Student: The site has a target arginine sitting on a helix, close to acidic and nonpolar neighbors. It belongs to a PIN domain-containing protein, and the binder is an antibody Fv.

The target is: MIGLDTNLLVRYILDDDPHWSPIVTRFLDDNLSPERPGYINPVTLAELVWVLRRQPGYDRARLADVIDGLLVSDSLILGEADAVARALSGFRAGTAGFADHLIAELNQAAGAVRTVTLDRAAAKNPPFVPLSQEA

The starting binder is: VH: QVQLVQSGAEVKKPGASVKVSCKASGYIFNIFEIHWVRQAPGQGLEWMGRIITVSGDTKYAPRLQDRVTMTRDTSTSTVYMELSSLRSEDTAVYYCARMPVNESTRQYWGQGTTVTVSS VL: DVVMTQSPLSLPVTLGQPASISCKSSQSLVNSEGRTKLNWFQQRPGQSPRRLIYEASNRDSGVPDRFSGSGSGTDFTLKISRVEAEDVGVYYCMQYFTEVYTFGQGTRLEIK

This is the structural model for those sequences.
């Protein structure tokens, strides 16, 4: 099992660097399989989505499809996959960013009954609660 | 390396259907979409549609919407384009392409599949 | 559908001379972020299409600097500063502003 860093995944998905993108693509094709998967932890995934959303053409639906494709790939393992899948579902349905949904789902998996936020967009999505209503 | 390999040439009669395959290799299939583009002899390029590989969601050109179906098999990393009720004007080379809308992302094209519709 | 209109449809050019191809869209291709959703493609004889220019003016990787794209809104131009023998082929503009992509009719570039 091989851990994958954000910069490697960015060059792979964007395929935009004439030097590094072909090297990364070959590396992943040669080394990843169902028997020897790549590993993406929740921190890396959140960072990847943050980088991609700044790219032209990466709207919410496109970002959701990328996350979904990573989740269902048999050559990859995503850390906290159940929380990621729930975060993805909330991200598709709501207006908050993916990282906000992932934070809430990881908190819930750890036993938190709600997640308090100052972010108005996030507060519209359960289990988020705005600070003004926590009292 | 990233490759899109298409099925071989087909000869069909008017009214039949054709199903062209496009097998992807060298990358993680489910994170990129696939488009289909055709080109009649001596004519320009015509966009036919695209499929989101992870979900199977499709978008088709309105001219072809009632006759074209795009599907995929994620277990074989293969996309299919089926065109029904064939007419002579459907004689063309059919290309699949990994053609993401992100401007800096490299595109890859299949080698093309010739479909000939003749009586 | 967004209609893409190219001119000329046939472009004979002497080796080493410049070439210019026009493309007009039936509507603006500039999105809410100010990005222009227009690509230019080259198709050499017997080959699959190849993207040359993205977002109207950015050369794709490996495209020679003699190719340049310009334009705004609805009017776009592809220029070749000095035509070489390998430039023979058909050139297409394509809009991807809408979910239904459309190509221009193509411009056939030939060496006279």
């Amino acid at each position: 099992m091989i851990g994958l860093d954000t910069n490697l995944l960015v060059r792979y998905i964007l395929d935009d660097d004439p030097h590094w993108s072909p090297i990364v693509t070959r590396f992943l094709d040669d080394n990843l399989s169902p028997e020897r998967p790549g590993y993406i932890n929740p921190v890396t995934l959140a960072e990847l989505v943050w980088v991609l959303r700044r790219q032209p053409g990466y709207d919410r639906a496109r970002l959701a499809d990328v996350i979904d494709g990573l989740l269902v790939s048999d050559s990859l393992i995503l850390g906290e996959a159940d929380a990621v899948a729930r975060a993805l579902s909330g991200f598709r349905a709501g207006t908050a960013g993916f990282a906000d949904h992932l934070i809430a789902e990881l908190n819930q998996a750890a036993g938190a009954v709600r997640t308090v936020t100052l972010d108005r967009a996030a507060a519209k999505n359960p289990p988020f609660v705005p600070l003004s209503q926590e009292a | 390396q990233v490759q899109l390999v298409q099925s071989g040439a087909e000869v069909k009669k008017p009214g039949a259907s054709v199903k062209v395959s496009c097998k992807a290799s060298g990358y993680i299939f489910n994170i990129f979409e696939i488009h289909w583009v055709r080109q009649a002899p001596g004519q320009g390029l015509e966009w036919m549609g695209r499929i989101i590989t992870v979900s199977g969601d499709t978008k088709y050109a309105p001219r072809l919407q009632d006759r074209v179906t795009m599907t995929r098999d994620t277990s074989t990393s293969t996309v299919y384009m089926e065109l029904s009720s064939l007419r002579s004007e459907d004689t063309a080379v059919y290309y699949c392409a990994r053609m993401p809308v992100n401007e800096s992302t490299r595109q890859y094209w299949g080698q093309g599949t010739t479909v000939t519709v003749s009586s | 559908d967004v209609v893409m209109t190219q001119s000329p449809l046939s472009l004979p050019v002497t080796l080493g001379q410049p070439a210019s191809i026009s493309c007009k869209s039936s509507q603006s291709l500039v999105n809410s972020e100010g990005r222009t959703k227009l690509n230019w493609f080259q198709q050499r004889p017997g080959q699959s299409p190849r993207r040359l220019i993205y977002e109207a003016s950015n050369r794709d990787s490996g495209v020679p600097d003699r190719f340049s794209g310009s334009g705004s809104g609805t009017d776009f131009t592809l220029k070749i500063s000095r035509v070489e023998a390998e430039d023979v082929g058909v050139y297409y503009c394509m809009q991807y502003f809408t979910e239904v992509y459309t190509f221009g009719q193509g411009t056939r570039l030939e060496i006279k």

How should I read the comparisons?

Tutor: Every structure here is a computational prediction, and every outcome comes from scoring its interface rather than from measurement. Binder residues are marked HC or LC, for heavy or light chain, and unmarked residues are the target's. Numbering is sequential along each chain, which makes your arginine Arg62.

Student: The first trial is HC T105A. That CDR-H3 threonine rests against Leu14 and hydrogen-bonds to its backbone. What happens?

Tutor: The substitution is computed to be favorable, and this variant becomes the current lead. HC Ala105 lies against Asp15 instead. The hydrogen bond goes, as do HC Asn102's contacts with Pro56 and Tyr58 and HC Arg106's with Asp15. Those losses don't explain a gain, but a small side chain may fit this target loop more easily.

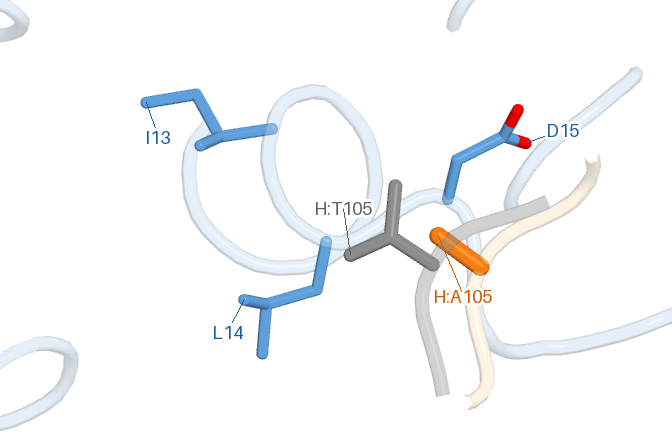
HC T105A beside target Ile13, Leu14 and Asp15, with the old side chain gray, the new one orange and target residues blue. These views use one predicted model apiece and draw its polar contacts as dashes; a bond that most other predictions lack is treated as absent in the text.

Student: HC Asn102 now leans on Leu14. What about HC N102L?

Tutor: It is level by the score, so asparagine stays. Leucine reaches Leu14, Asp16 and Pro56, but touching more of the target brings no evident benefit.

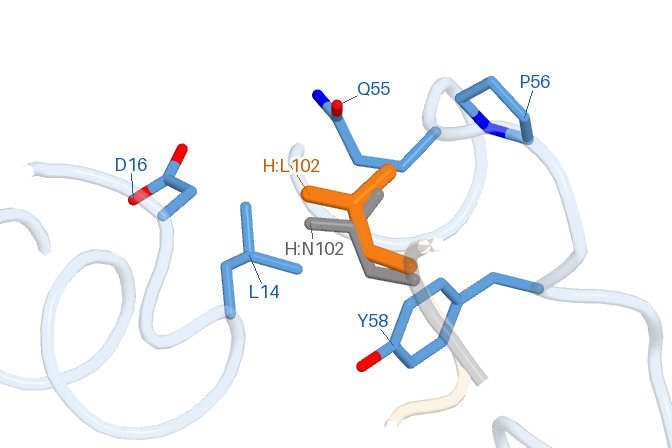
HC N102L with target Leu14, Asp16, Gln55, Pro56 and Tyr58.

Student: LC E33N replaces a CDR-L1 glutamate that only grazes Pro56. How does it fare?

Tutor: It is inferior by the score and is dropped. Asparagine makes no lasting target contact, although HC Arg106 gains a salt bridge to Asp15. The glutamate's length or charge may matter, but the contacts leave the cause unclear.

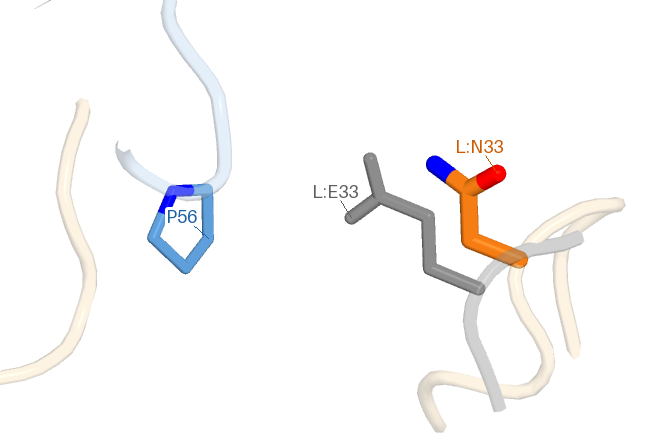
LC E33N near target Pro56.

Student: In CDR-H1, HC Ile31 sits against Tyr12, Gly69 and Leu70. What does HC I31L do?

Tutor: This variant is superior by the score and becomes the current lead. Leucine keeps those partners and adds Val66. Elsewhere, HC Asn102 hydrogen-bonds to the Leu14 backbone and HC Arg106 pairs with Asp15, while HC Asn30 leaves Gly69. Leucine branches farther from the backbone than isoleucine, which probably suits this nonpolar patch between helices.

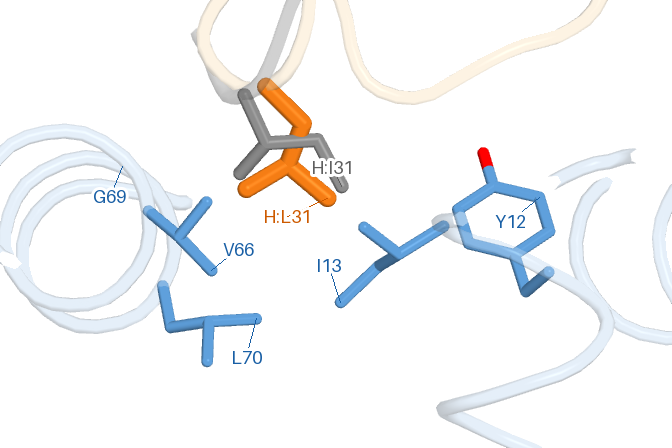
HC I31L among target Tyr12, Ile13, Val66, Gly69 and Leu70.

Student: HC Tyr27 lightly brushes Tyr12 and Asp29. How does HC Y27V compare?

Tutor: It is computed to be strongly unfavorable, so tyrosine stays. The prediction no longer places the binder reliably, leaving no new contacts to interpret. The aromatic ring may support the shape of CDR-H1, a job that target contacts would not reveal.

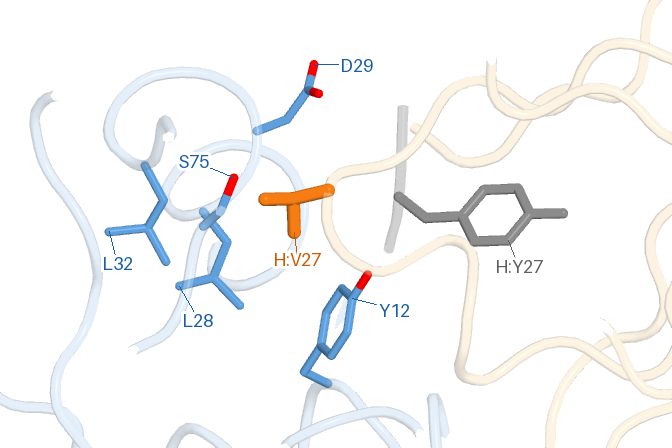
HC Y27V with target Tyr12, Leu28, Asp29, Leu32 and Ser75.

Student: What about HC V101I together with HC N102T? The valine meets Gly57, Tyr58 and Arg62, and the asparagine touches Leu14 and bonds to its backbone.

Tutor: The pair is computed to be about neutral and is not kept. Isoleucine holds Tyr58 and Arg62 but loses Gly57. Threonine gives up the hydrogen bond and merely skims Leu14, Pro56 and Tyr58, while HC Arg106 settles against Asp15. Either these changes matter little or they offset each other.

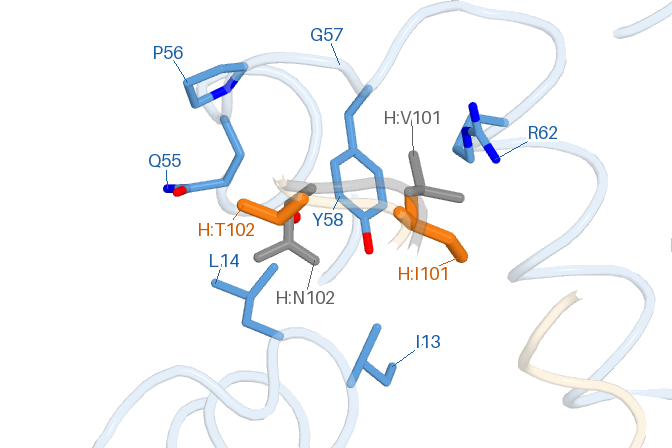
HC V101I and HC N102T with target Ile13, Leu14, Gln55, Pro56, Gly57, Tyr58 and Arg62.

Student: HC Gly26 is just within reach of Thr25 and Asp29. What follows from HC G26A?

Tutor: The score is essentially unchanged, and glycine remains. Alanine makes the same faint contacts, and HC Asn102 loses its bond to Leu14. There seems to be room for a methyl group, but no reward for it.

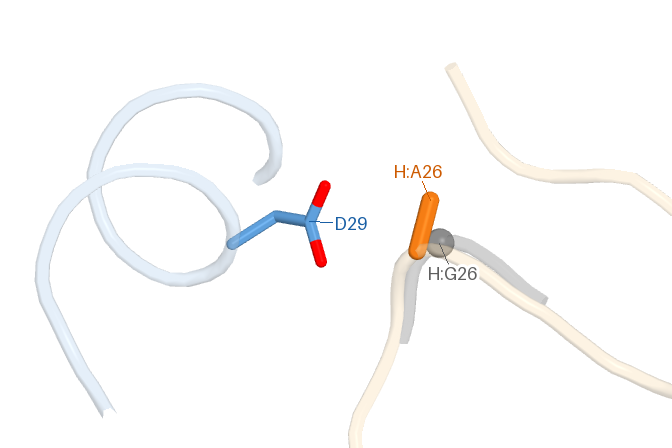
HC G26A near target Asp29.

Student: Another trial combines HC N30T and LC Y96T. The asparagine rests on Val72, while the CDR-L3 tyrosine has no consistent target contact. What is the result?

Tutor: The combination is computed to be favorable, and both enter the current lead. HC Thr30 touches Gly69 and Val72 and hydrogen-bonds to the Gly69 backbone, while LC Thr96 still has no stable partner. LC Glu33 moves against Pro56, HC Asn102 leaves Leu14, and HC Arg106 eases off Pro22. The new hydrogen bond is a plausible reason, but neither substitution is tested alone.

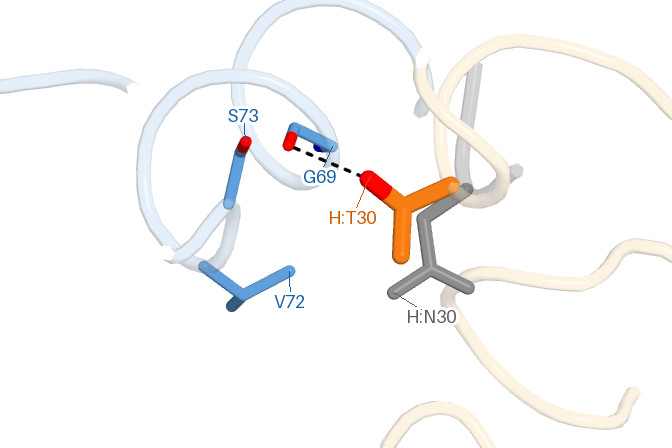
HC N30T beside target Gly69, Val72 and Ser73.

Student: Suppose HC T30Y comes with HC E33R. The threonine has those Gly69 and Val72 contacts, and the glutamate forms a salt bridge with Arg62.

Tutor: That variant is far inferior by the score and is discarded. Tyrosine covers Gly69, Val72 and Ser73 without the hydrogen bond, and HC Arg33 puts a positive charge next to Arg62. Turning attraction into repulsion probably hurts, though the tyrosine may share the blame.

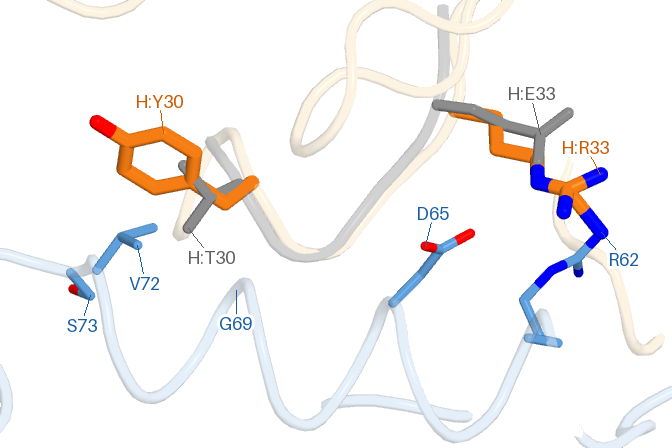
HC T30Y and HC E33R with target Arg62, Asp65, Gly69, Val72 and Ser73.

Student: And HC I52Y with HC R106F? The CDR-H2 isoleucine only skims Arg62 and Asp65, as the arginine does Asp15 and Pro22.

Tutor: Together they are computed to be unfavorable, so neither is kept. Tyrosine lies against Arg62, while phenylalanine meets Asp15 and Pro18 and forms a backbone-to-backbone hydrogen bond with Asp15. LC Glu33 loses its hold on Pro56. The added contacts don't explain the decline, though large rings may be poorly suited to such charged surroundings.

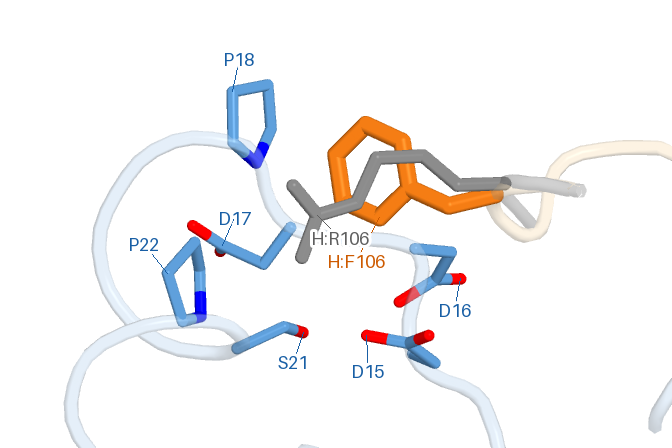
HC R106F with target Asp15, Asp16, Asp17, Pro18, Ser21 and Pro22.

Student: In the current lead, HC Asn102 just brushes Gln55, Pro56 and Tyr58. What does HC N102F give?

Tutor: It roughly ties by the score, and asparagine is retained. The ring spreads over Leu14, Asp16, Gln55 and Pro56. As with leucine, extra contact earns nothing, which suggests a tolerant position.

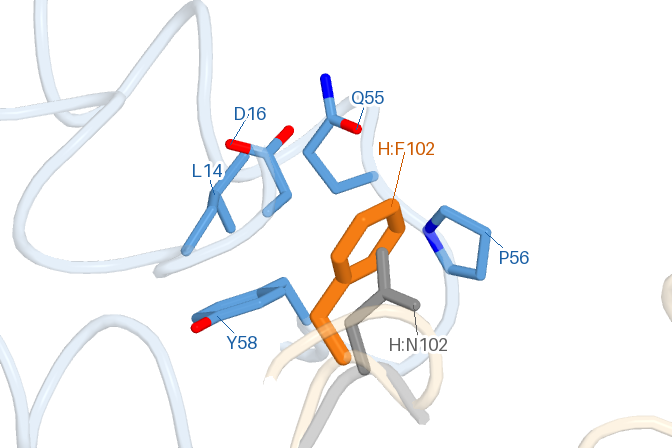
HC N102F among target Leu14, Asp16, Gln55, Pro56 and Tyr58.

Student: How about HC R106K plus HC Y108F? The arginine grazes Asp15 and Pro22, and the tyrosine hydrogen-bonds to Asp15.

Tutor: By the score this pair is inferior, and the current lead stands. Both new side chains make only glancing contact with Asp15. Phenylalanine lacks the hydroxyl that can donate a hydrogen bond to a carboxylate, a likely cost, but the lysine's effect cannot be separated out.

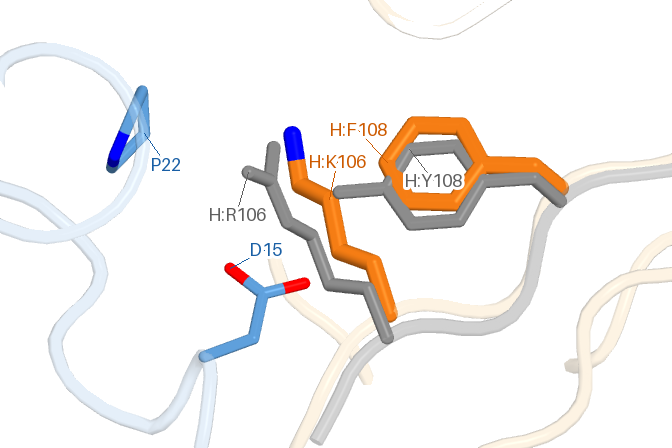
HC R106K and HC Y108F near target Asp15 and Pro22.

Student: Consider HC T30L with HC L31V. The threonine bonds to Gly69 and touches Val72, and the leucine sits against Tyr12, Gly69 and Leu70.

Tutor: These are computed to be highly unfavorable and are not carried forward. HC Leu30 still meets Gly69 and Val72 but has no hydrogen bond. HC Val31 keeps Gly69 and Leu70 but loses Tyr12, while HC Arg106 gains contact with Pro22. The missing hydroxyl and valine's shorter reach could both contribute.

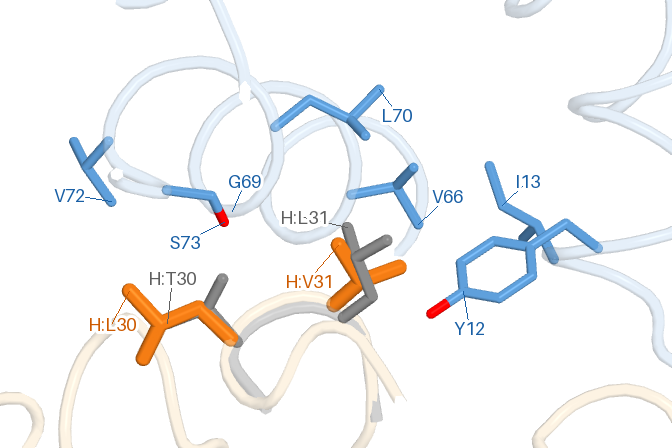
HC T30L and HC L31V with target Tyr12, Ile13, Val66, Gly69, Leu70, Val72 and Ser73.

Student: HC G26L returns to the glycine at the fringe of Thr25 and Asp29. How does leucine do?

Tutor: It is inferior by the score, so glycine stays. Leucine presses on Asp29, and LC Glu33 slips from Pro56. Since alanine is tolerated, the trouble may be a bulky nonpolar group crowding a carboxylate that prefers water.

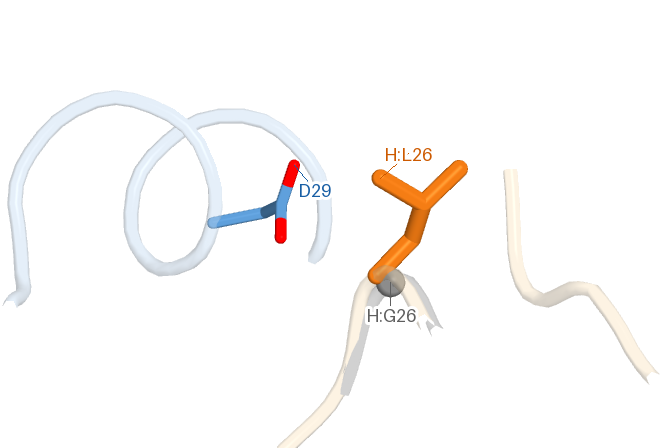
HC G26L near target Asp29.

Student: HC Ala105 lies against Asp15. What happens with HC A105D?

Tutor: The substitution is computed to be unfavorable, and alanine is kept. Aspartate contacts Leu14 instead, perhaps repelled by Asp15. Threonine also ranks below alanine, so size or polarity may count as well as charge.

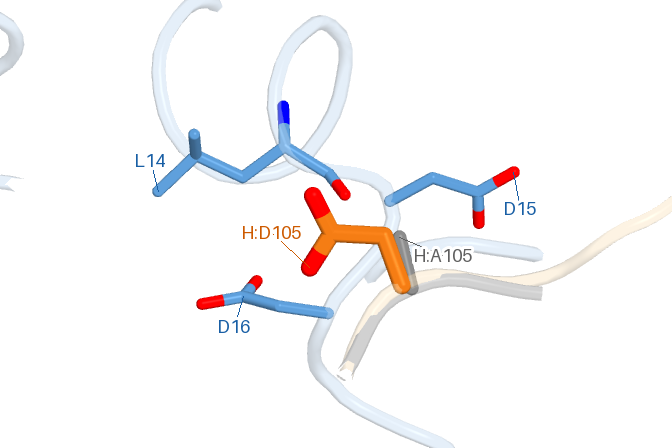
HC A105D beside target Leu14, Asp15 and Asp16.

Student: What about HC V101I by itself, where valine meets Gly57, Tyr58 and Arg62?

Tutor: It is computed to be neutral, so valine remains. Isoleucine touches the same residues, and its extra carbon apparently adds little.

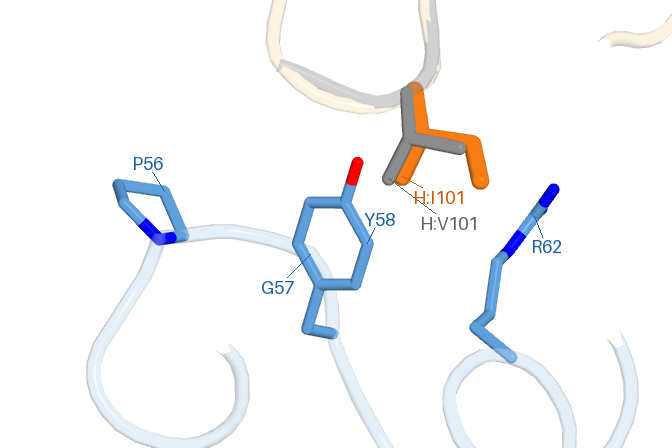
HC V101I with target Pro56, Gly57, Tyr58 and Arg62.

Student: Which variant comes out best overall?

Tutor: The one carrying HC N30T, HC I31L, HC T105A and LC Y96T. It is far superior to the start by the score, and its interface is predicted with confidence.

Its sequence is: VH: QVQLVQSGAEVKKPGASVKVSCKASGYIFTLFEIHWVRQAPGQGLEWMGRIITVSGDTKYAPRLQDRVTMTRDTSTSTVYMELSSLRSEDTAVYYCARMPVNESARQYWGQGTTVTVSS VL: DVVMTQSPLSLPVTLGQPASISCKSSQSLVNSEGRTKLNWFQQRPGQSPRRLIYEASNRDSGVPDRFSGSGSGTDFTLKISRVEAEDVGVYYCMQTFTEVYTFGQGTRLEIK

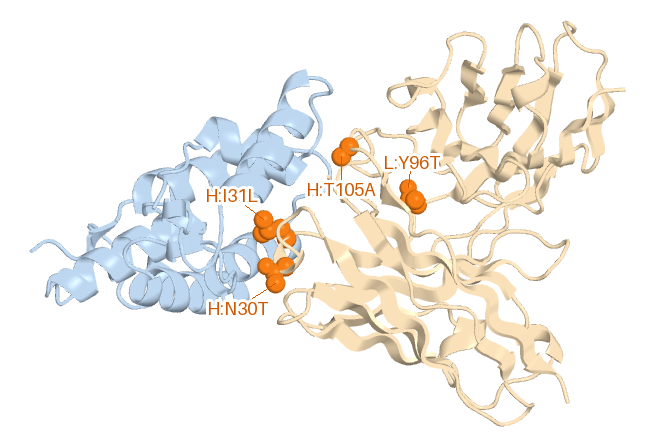
The whole final complex, with the target pale blue, the binder pale orange and side chains that differ from the start as orange spheres.

Student: So what does this target want from a binder?

Tutor: The predictions favor nonpolar heavy-chain side chains against the helices. HC Leu31 spans Tyr12, Gly69 and Leu70, flanked by HC Ile28, Phe32 and Val54, which no trial varies. HC Thr30, adopted alongside LC Thr96, offers a small hydrogen-bond donor to the Gly69 backbone.

They also favor complementary partners for the target's charges: acidic HC Glu33 for Arg62, and basic HC Arg98 plus the HC Tyr108 hydroxyl for Asp15, with small HC Ala105 nearby. HC Val101, LC Glu33 and LC Arg35 cover the loop from Pro56 to Tyr58.

They argue against valine in place of HC Tyr27, bulk at HC position 26, an acid at HC position 105 and asparagine at LC position 33. Paired substitutions also caution against a positive charge facing Arg62 and against losing the hydrogen bonds to Gly69 or Asp15. Larger side chains at HC positions 101 and 102 are tolerated, but bring no predicted gain in binding.